# Editing an antibody against a Rachicladosporium protein

The target is a lipocalin-like domain-containing protein from Rachicladosporium.

Target sequence: MADLWKTHGSAVVGLWKCISFEIQDVNDAKQILGYPMGSDPLARVQVSPSGYLSAHLATPKTASASKDSDTVPVAETVLTGYCGYLTMFKDAEGLGWKTKVDIGSDRHPVGGFEERRLRYWEEGGKNFMELSPAREFPLPDGKMGKGVLIWEKIE

Starting antibody Fv, numbered sequentially along each chain: VH: QVHLQQSGAELLRPGTSVKMSCKASGYTYTDYIIGWTKQRPGHGLEWIGDILVDKGSANYNEKFKGKATLTADKSSSTAYMQFSSLTSEDSAIYYCARASPGLLGRRVFAYWGQGTSVTVSS VL: DIILTQDELSNPVTSGESVSISCRSSKSLNEKYGATLFNWFLQRPGQSPQLLIYLVSKRVSGVSDRFSGSGSGTDFTLEISRVKAEDVGVYYCQQAENYPFTFGGGTKLEIK

Co-folded model of the target and the binder:
Amino acid sequence: MADLWKTHGSAVVGLWKCISFEIQDVNDAKQILGYPMGSDPLARVQVSPSGYLSAHLATPKTASASKDSDTVPVAETVLTGYCGYLTMFKDAEGLGWKTKVDIGSDRHPVGGFEERRLRYWEEGGKNFMELSPAREFPLPDGKMGKGVLIWEKIE
Amino acid sequence: QVHLQQSGAELLRPGTSVKMSCKASGYTYTDYIIGWTKQRPGHGLEWIGDILVDKGSANYNEKFKGKATLTADKSSSTAYMQFSSLTSEDSAIYYCARASPGLLGRRVFAYWGQGTSVTVSS
Amino acid sequence: DIILTQDELSNPVTSGESVSISCRSSKSLNEKYGATLFNWFLQRPGQSPQLLIYLVSKRVSGVSDRFSGSGSGTDFTLEISRVKAEDVGVYYCQQAENYPFTFGGGTKLEIK
Repeated sequence: MADLWKTHGSAVVGLWKCISFEIQDVNDAKQILGYPMGSDPLARVQVSPSGYLSAHLATPKTASASKDSDTVPVAETVLTGYCGYLTMFKDAEGLGWKTKVDIGSDRHPVGGFEERRLRYWEEGGKNFMELSPAREFPLPDGKMGKGVLIWEKIE
Repeated sequence: QVHLQQSGAELLRPGTSVKMSCKASGYTYTDYIIGWTKQRPGHGLEWIGDILVDKGSANYNEKFKGKATLTADKSSSTAYMQFSSLTSEDSAIYYCARASPGLLGRRVFAYWGQGTSVTVSS
Repeated sequence: DIILTQDELSNPVTSGESVSISCRSSKSLNEKYGATLFNWFLQRPGQSPQLLIYLVSKRVSGVSDRFSGSGSGTDFTLEISRVKAEDVGVYYCQQAENYPFTFGGGTKLEIK
């Protein structure tokens, strides 16, 4: 195995809270197409020293956000997530990881893989991580979207 | 520490052009957006446009299309704005600002340069 | 373009009082999925703009809890409790939902 875990593991180990989840235009990252979990997403990722990842998200039960609020009430959500060992990789697009799913909700089937593009940095004395699922999807106006989640390390 | 250092004040004649710079430092994330804002006395703040430094793609306020040209050199972490065909209406302070991914992505400009004063003599 | 209208404060403010600054949008800003891209800036005399509030109500790290934002649709408010001399300047609202991004005309805060 390449030493990607040795190089990057200490930066990603910890407990992370989601601070933003936005849908960006695949062809123009400046174009924001939506916020599926509102302005205050409820999600956690934990990565163990051995690379065991656990993700928990309070996912909206419906596809639409509330008209009168930028937040999704907890009662209108369902718990989704997955866990498993991650393996890092690097290619021409940069750093990423794949998590082999040991346990997961319906959209994260056991034995499957959850692939993410990964960036991390320090800003204002805090540690941040960006995770981008590989999956892109069409939107009603014909644009293609991708999800981008920003995480702040809290432990 | 994130820092945006802008080029110095300019005194110019009508009909000429000017190219201003905005050098970014103090962070390790290289895929960022630099926005440009005009402030004239008594006119508040006007967004001119922004540029994604990594790809060089820019969006402009229609009011400034053909007037402003945004470019970037990611190897030197420097963004540029060029104004052409200067008039007295272009006399203003011009700010660059950087979007912060940690403040909900690429549309929240948390870090601002000190401004470049441009004076176009009549 | 989305026009943001800010009212002037009718009188200078006494130090220690609370003040409310309003901003009205020409179009509803709750059109986007799940979030409102609306911000507040302070520009102190001779300084660059400083971001105070983003996403209507979220304070930037290091900004005093005396500042709070609220609102939805077309009506937004910045509230400043226990006003101090350091709060003097011009307050601008900004929308970043649609290009071109636009600012309000500014509300000057003065202390008598």

Every structure and binding change here is a computational prediction, not an observation.

## The target's K30–D40 loop and its neighbours

Q: In round 1, if R to G at VH position 107 were the only difference from the starting design, our incumbent, would predicted binding stay the same?

A: No, it would fall sharply. In CDR-H3, R107 hydrogen-bonds to the backbone of target K30 and rests against target I32. Glycine has no side chain for either job, although the variant's placement is too uncertain to read new contacts.

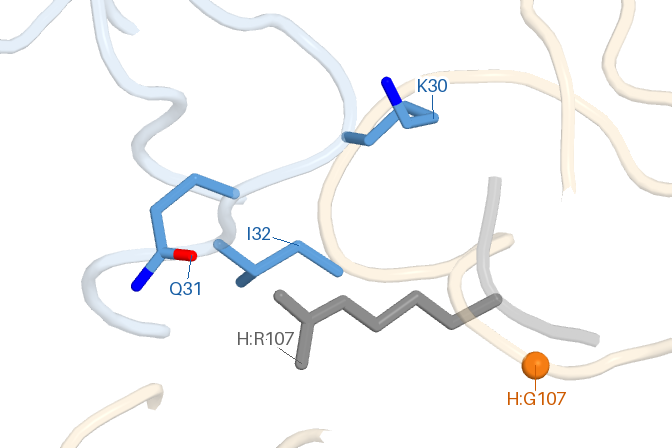
VH R107G, overlaid on the earlier pose, near target K30, Q31 and I32, with the old side chain gray, the new orange and the target blue. The close-ups each come from a single predicted structure, whose polar contacts are dashed; the discussion ignores those that don't recur across predictions.

Q: In round 2, does K to R at VL position 58 retain, exceed or fall short of the incumbent's predicted binding?

A: It falls short. In CDR-L2, K58 lies against target S39, hydrogen-bonds to its backbone and forms a salt bridge with target D40. Arginine keeps the charge, so its bulkier tip may be the problem, but no reliable pose emerges to confirm that.

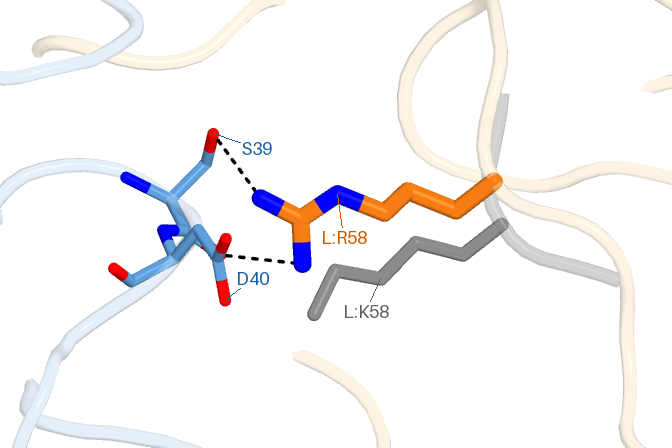
VL K58R beside target S39 and D40.

Q: True or false for round 3: L to G at VH position 104 weakens predicted binding?

A: False, it strengthens it, and this becomes the incumbent. The CDR-H3 leucine presses on target S20 and Y35, whereas glycine only grazes them and E22. Meanwhile VL Y33 gains contact with target I32. Removing bulk may let the loops settle more comfortably.

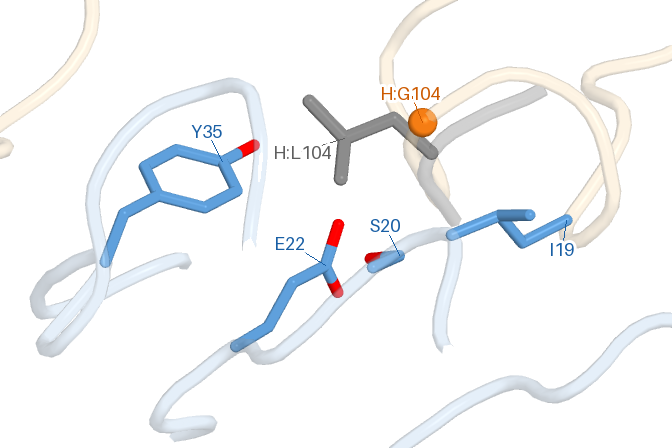
VL-partnered heavy chain edit L104G with target I19, S20, E22 and Y35.

## The strands around target W121

Q: Could round 4's edits, T to V at VH position 28 and R to H at VH position 98, boost predicted affinity?

A: No, they reduce it greatly. Either residue at VH 28 merely brushes target W121. VH R98 forms a salt bridge with target E123, while the shorter, mostly neutral histidine makes no lasting contact. That loss is a plausible cause, though the edits are not tested separately.

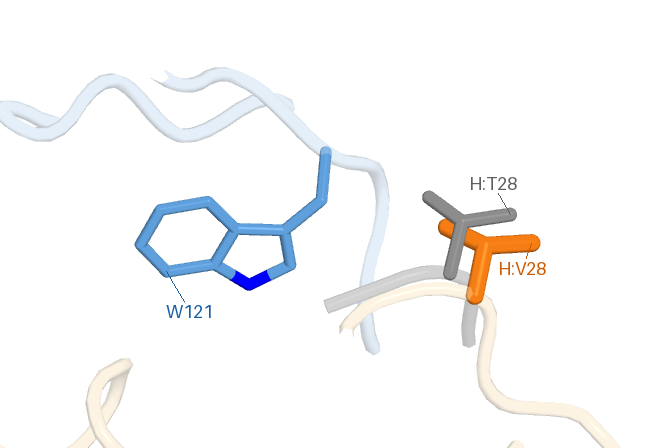
VH T28V near target W121.

Q: In round 5, do S to N at VH position 57 and G to A at VH position 102 leave predicted binding better or worse?

A: Better, and both join the incumbent. In CDR-H2, S57 hydrogen-bonds to target K30; N57 does so through a backbone bond, and VH N59 adds its own hydrogen bond to that lysine. VH G102 skims target I19, F128 and I150, whereas alanine's methyl sits against F128, a natural nonpolar partner. Either edit could be responsible.

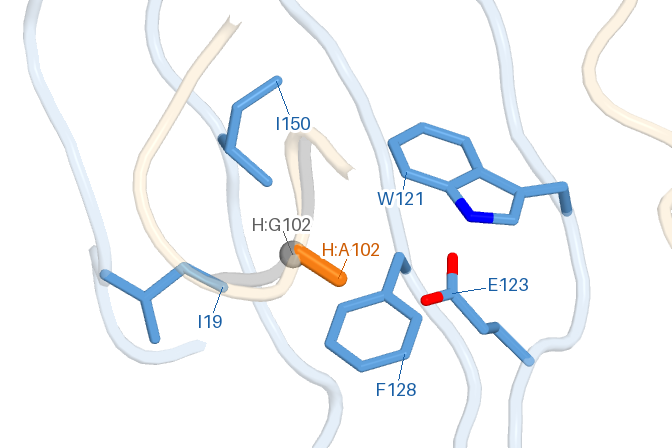
VH G102A among target I19, W121, E123, F128 and I150.

Q: Would round 6's S to Y at VH position 100 strengthen the modelled grip?

A: No, it weakens it severely. The small CDR-H3 serine hydrogen-bonds to target E123. Tyrosine carries its hydroxyl much farther out, on a ring that may not fit, but the variant has no dependable pose to inspect.

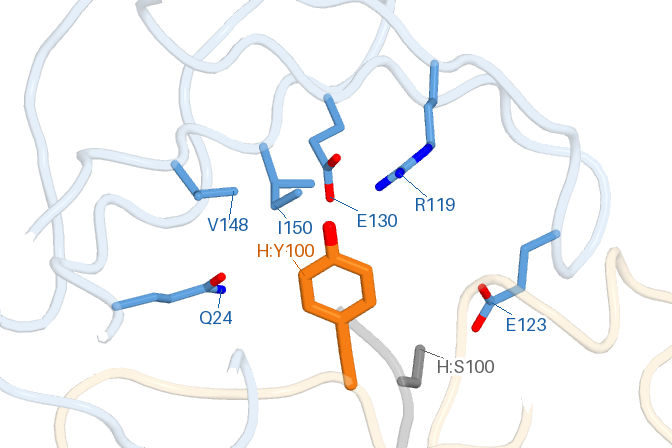
VH S100Y, overlaid on the earlier pose, with target Q24, R119, E123, E130, V148 and I150.

Q: In round 7, if D to N at VH position 31 were the only change, would predicted binding stay the same?

A: Yes, roughly, so the incumbent stays. CDR-H1 loses its salt bridge with target R119, which asparagine hardly reaches. However, VH R106 no longer sits near that like-charged arginine, and hydrogen bonds appear from VH N57 to target D28 and from VL N30 and T36 to target D70. These shifts may offset the loss.

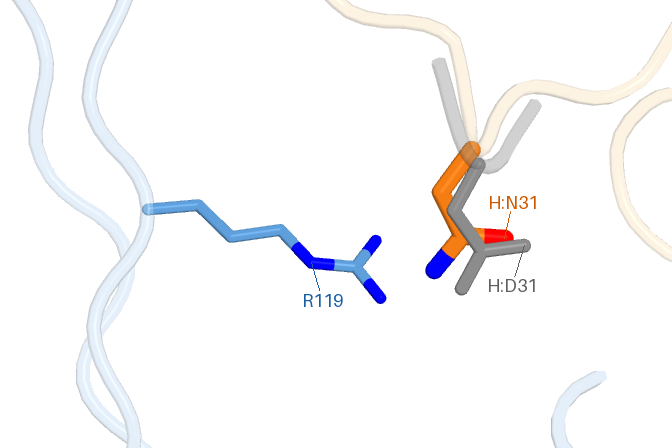
VH D31N beside target R119.

Q: With A to P at VH position 102 and Y to N at VL position 33, does round 8 retain, exceed or fall short of the incumbent's predicted binding?

A: It falls short. Proline extends alanine's contact with target F128 to I19 and W121, but VH P101 loses W121 and VH N59 loses its hydrogen bond to target K30. VL N33 keeps the backbone bond with target Y35 but gives up tyrosine's packing on target L33 and G34. These losses may outweigh the gains, though neither edit can be singled out.

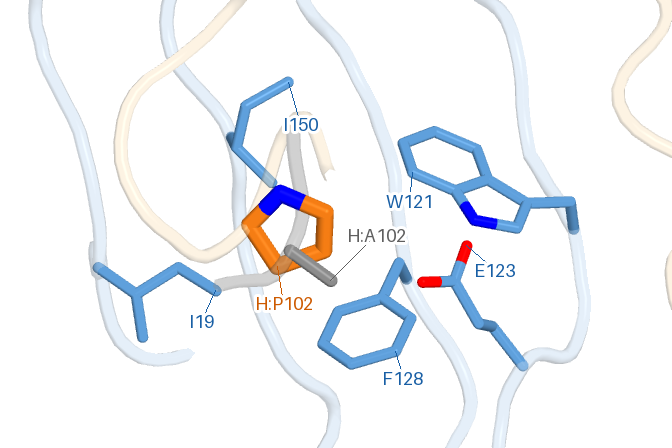
VH A102P among target I19, W121, E123, F128 and I150.

## CDR-L1 and the tip of CDR-H3

Q: True or false for round 9: N to W at VL position 30 with G to V at VL position 34 weakens predicted binding?

A: True, by a wide margin. VL N30 has no steady partner here and VL G34 only light contacts. Tryptophan now leans on target K67, and valine on target G38, A65 and D70. VL Y33 gains packing with target Y35 but loses their backbone hydrogen bond, suggesting that the combined bulk displaces CDR-L1.

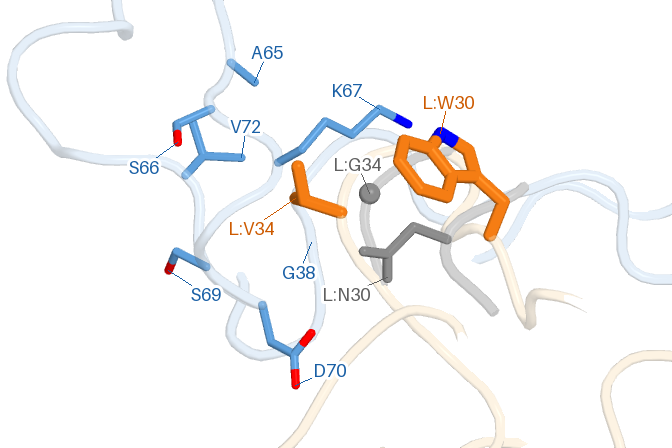
VL G34V and N30W with target G38, A65, S66, K67, S69, D70 and V72.

Q: Could round 10's G to S at VH position 105 boost predicted affinity?

A: Yes, it does, giving a new incumbent. Glycine scarcely meets target E22, whereas serine hydrogen-bonds to both target E22 and Y35. VH G104 also gains a backbone bond to target S20. A small hydroxyl, able to donate and accept, seems well suited to these polar neighbours.

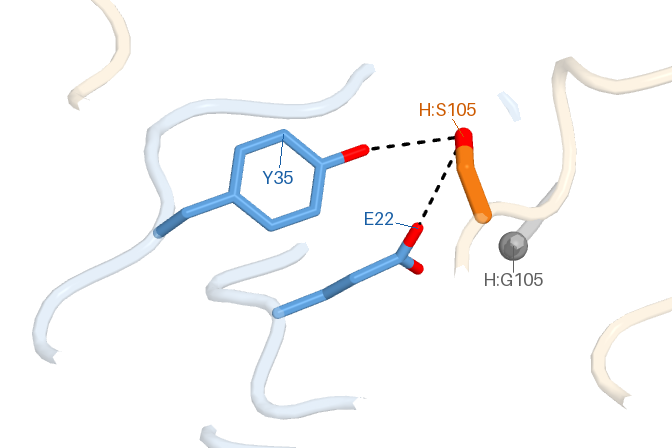
VH G105S with target E22 and Y35.

Q: In round 11, do N to L at VL position 30 and S to T at VL position 61 leave predicted binding better or worse?

A: Neither; it looks about equal, and neither edit is kept. In this incumbent, VL N30 hydrogen-bonds to target D70. Leucine trades that for packing on target K67, and VL Y33 gains packing on target Y35, perhaps an even exchange. Both residues at VL 61 only graze target K126.

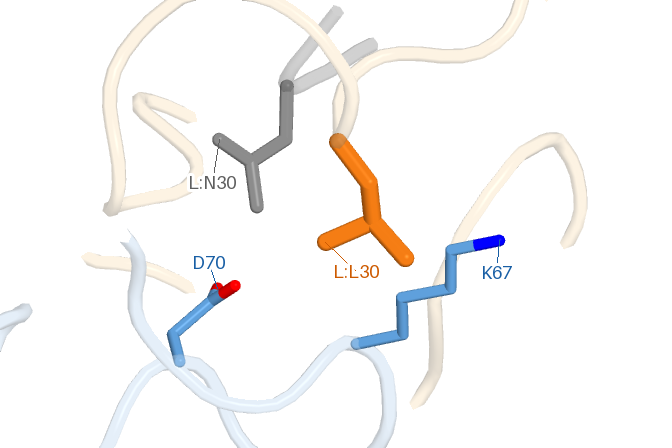
VL N30L near target K67 and D70.

Q: Would round 12's G to T at VH position 104 strengthen the modelled grip?

A: No, it weakens it greatly. Threonine keeps the backbone bond to target S20 and adds packing on target I19 and S20, while VH R107 gains a hydrogen bond to target Q31. The contacts do not explain the drop. Since leucine also trails glycine, this position may need glycine's small size or backbone freedom.

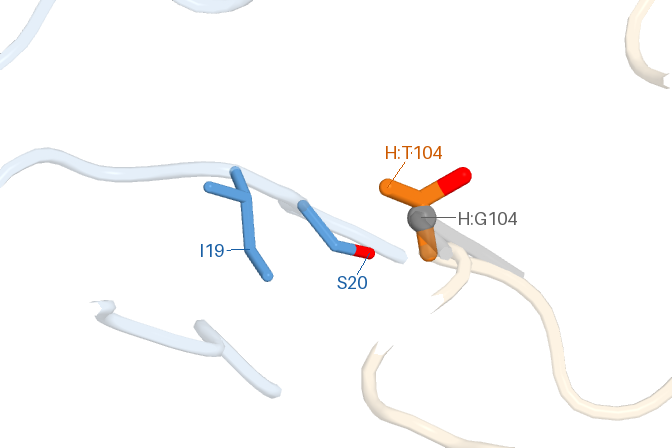
VH G104T beside target I19 and S20.

Q: In round 13, if G to N at VL position 34 were the only change, would predicted binding stay the same?

A: Yes, approximately, and the incumbent stays. Like glycine, asparagine only skims target Y35, G38 and S39. VL Y33 gains packing on target Y35 without losing their backbone bond, so the loop apparently accommodates this side chain.

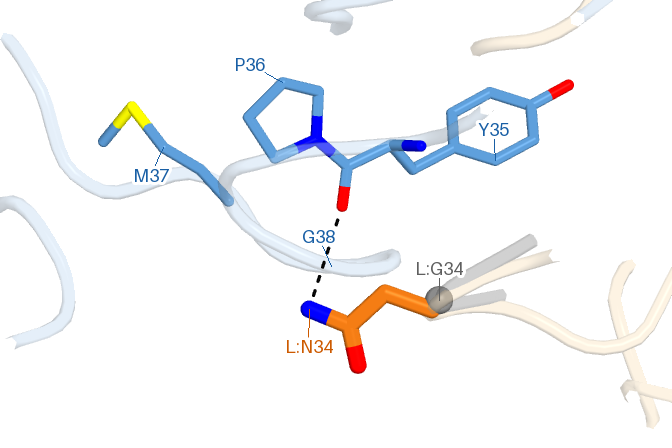
VL G34N with target Y35, P36, M37 and G38.

Q: In round 14, does R to Q at VH position 107 retain, exceed or fall short of the incumbent's predicted binding?

A: It falls far short. Glutamine preserves the hydrogen bond to target K30's backbone but loses the packing on target I32. VH D50 also loses contact with target K30, and VH R106 its salt bridge with target E130. Given glycine's similar result, arginine's length and charge may help organize this region.

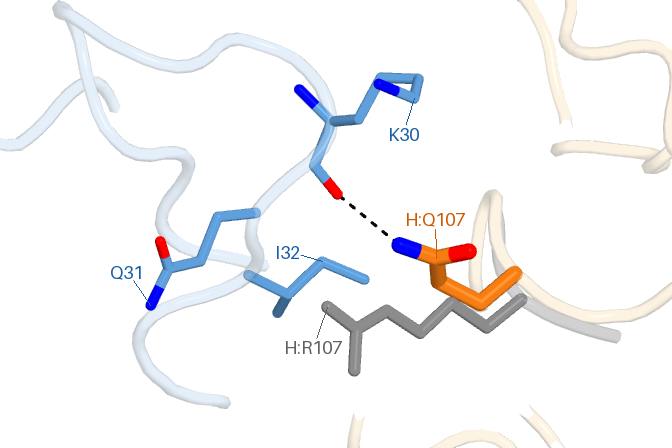
VH R107Q near target K30, Q31 and I32.

## The whole interface

The best design is round 10's, carrying VH S57N, G102A, L104G and G105S. It is predicted to bind far better than the start, with a confidently modelled interface.

Final sequence: VH: QVHLQQSGAELLRPGTSVKMSCKASGYTYTDYIIGWTKQRPGHGLEWIGDILVDKGNANYNEKFKGKATLTADKSSSTAYMQFSSLTSEDSAIYYCARASPALGSRRVFAYWGQGTSVTVSS VL: DIILTQDELSNPVTSGESVSISCRSSKSLNEKYGATLFNWFLQRPGQSPQLLIYLVSKRVSGVSDRFSGSGSGTDFTLEISRVKAEDVGVYYCQQAENYPFTFGGGTKLEIK

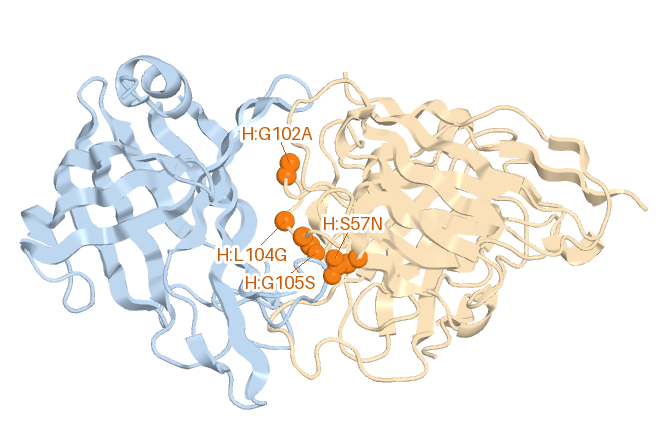
The final complex, with the target pale blue, the binder pale orange and the changed side chains as orange spheres.

The predictions favor a compact CDR-H3 tip: glycine at VH 104, serine at VH 105 for target E22 and Y35, and alanine at VH 102 against target F128, a gain shared with VH N57. Around it, they favor arginine at VH 107 for target K30 and I32, and VH R98 and S100 facing target E123. In VL, they favor lysine at 58 for target S39 and D40, and the ring of Y33 with its backbone bond to target Y35 intact.

VH 31 and VL 30, 34 and 61 tolerate some substitutions. The predictions argue against side chains at VH 104, a large ring at VH 100, shortening VH 107, arginine at VL 58 and adding bulk at VL 30 and 34 together, even when an edit brings extra contacts.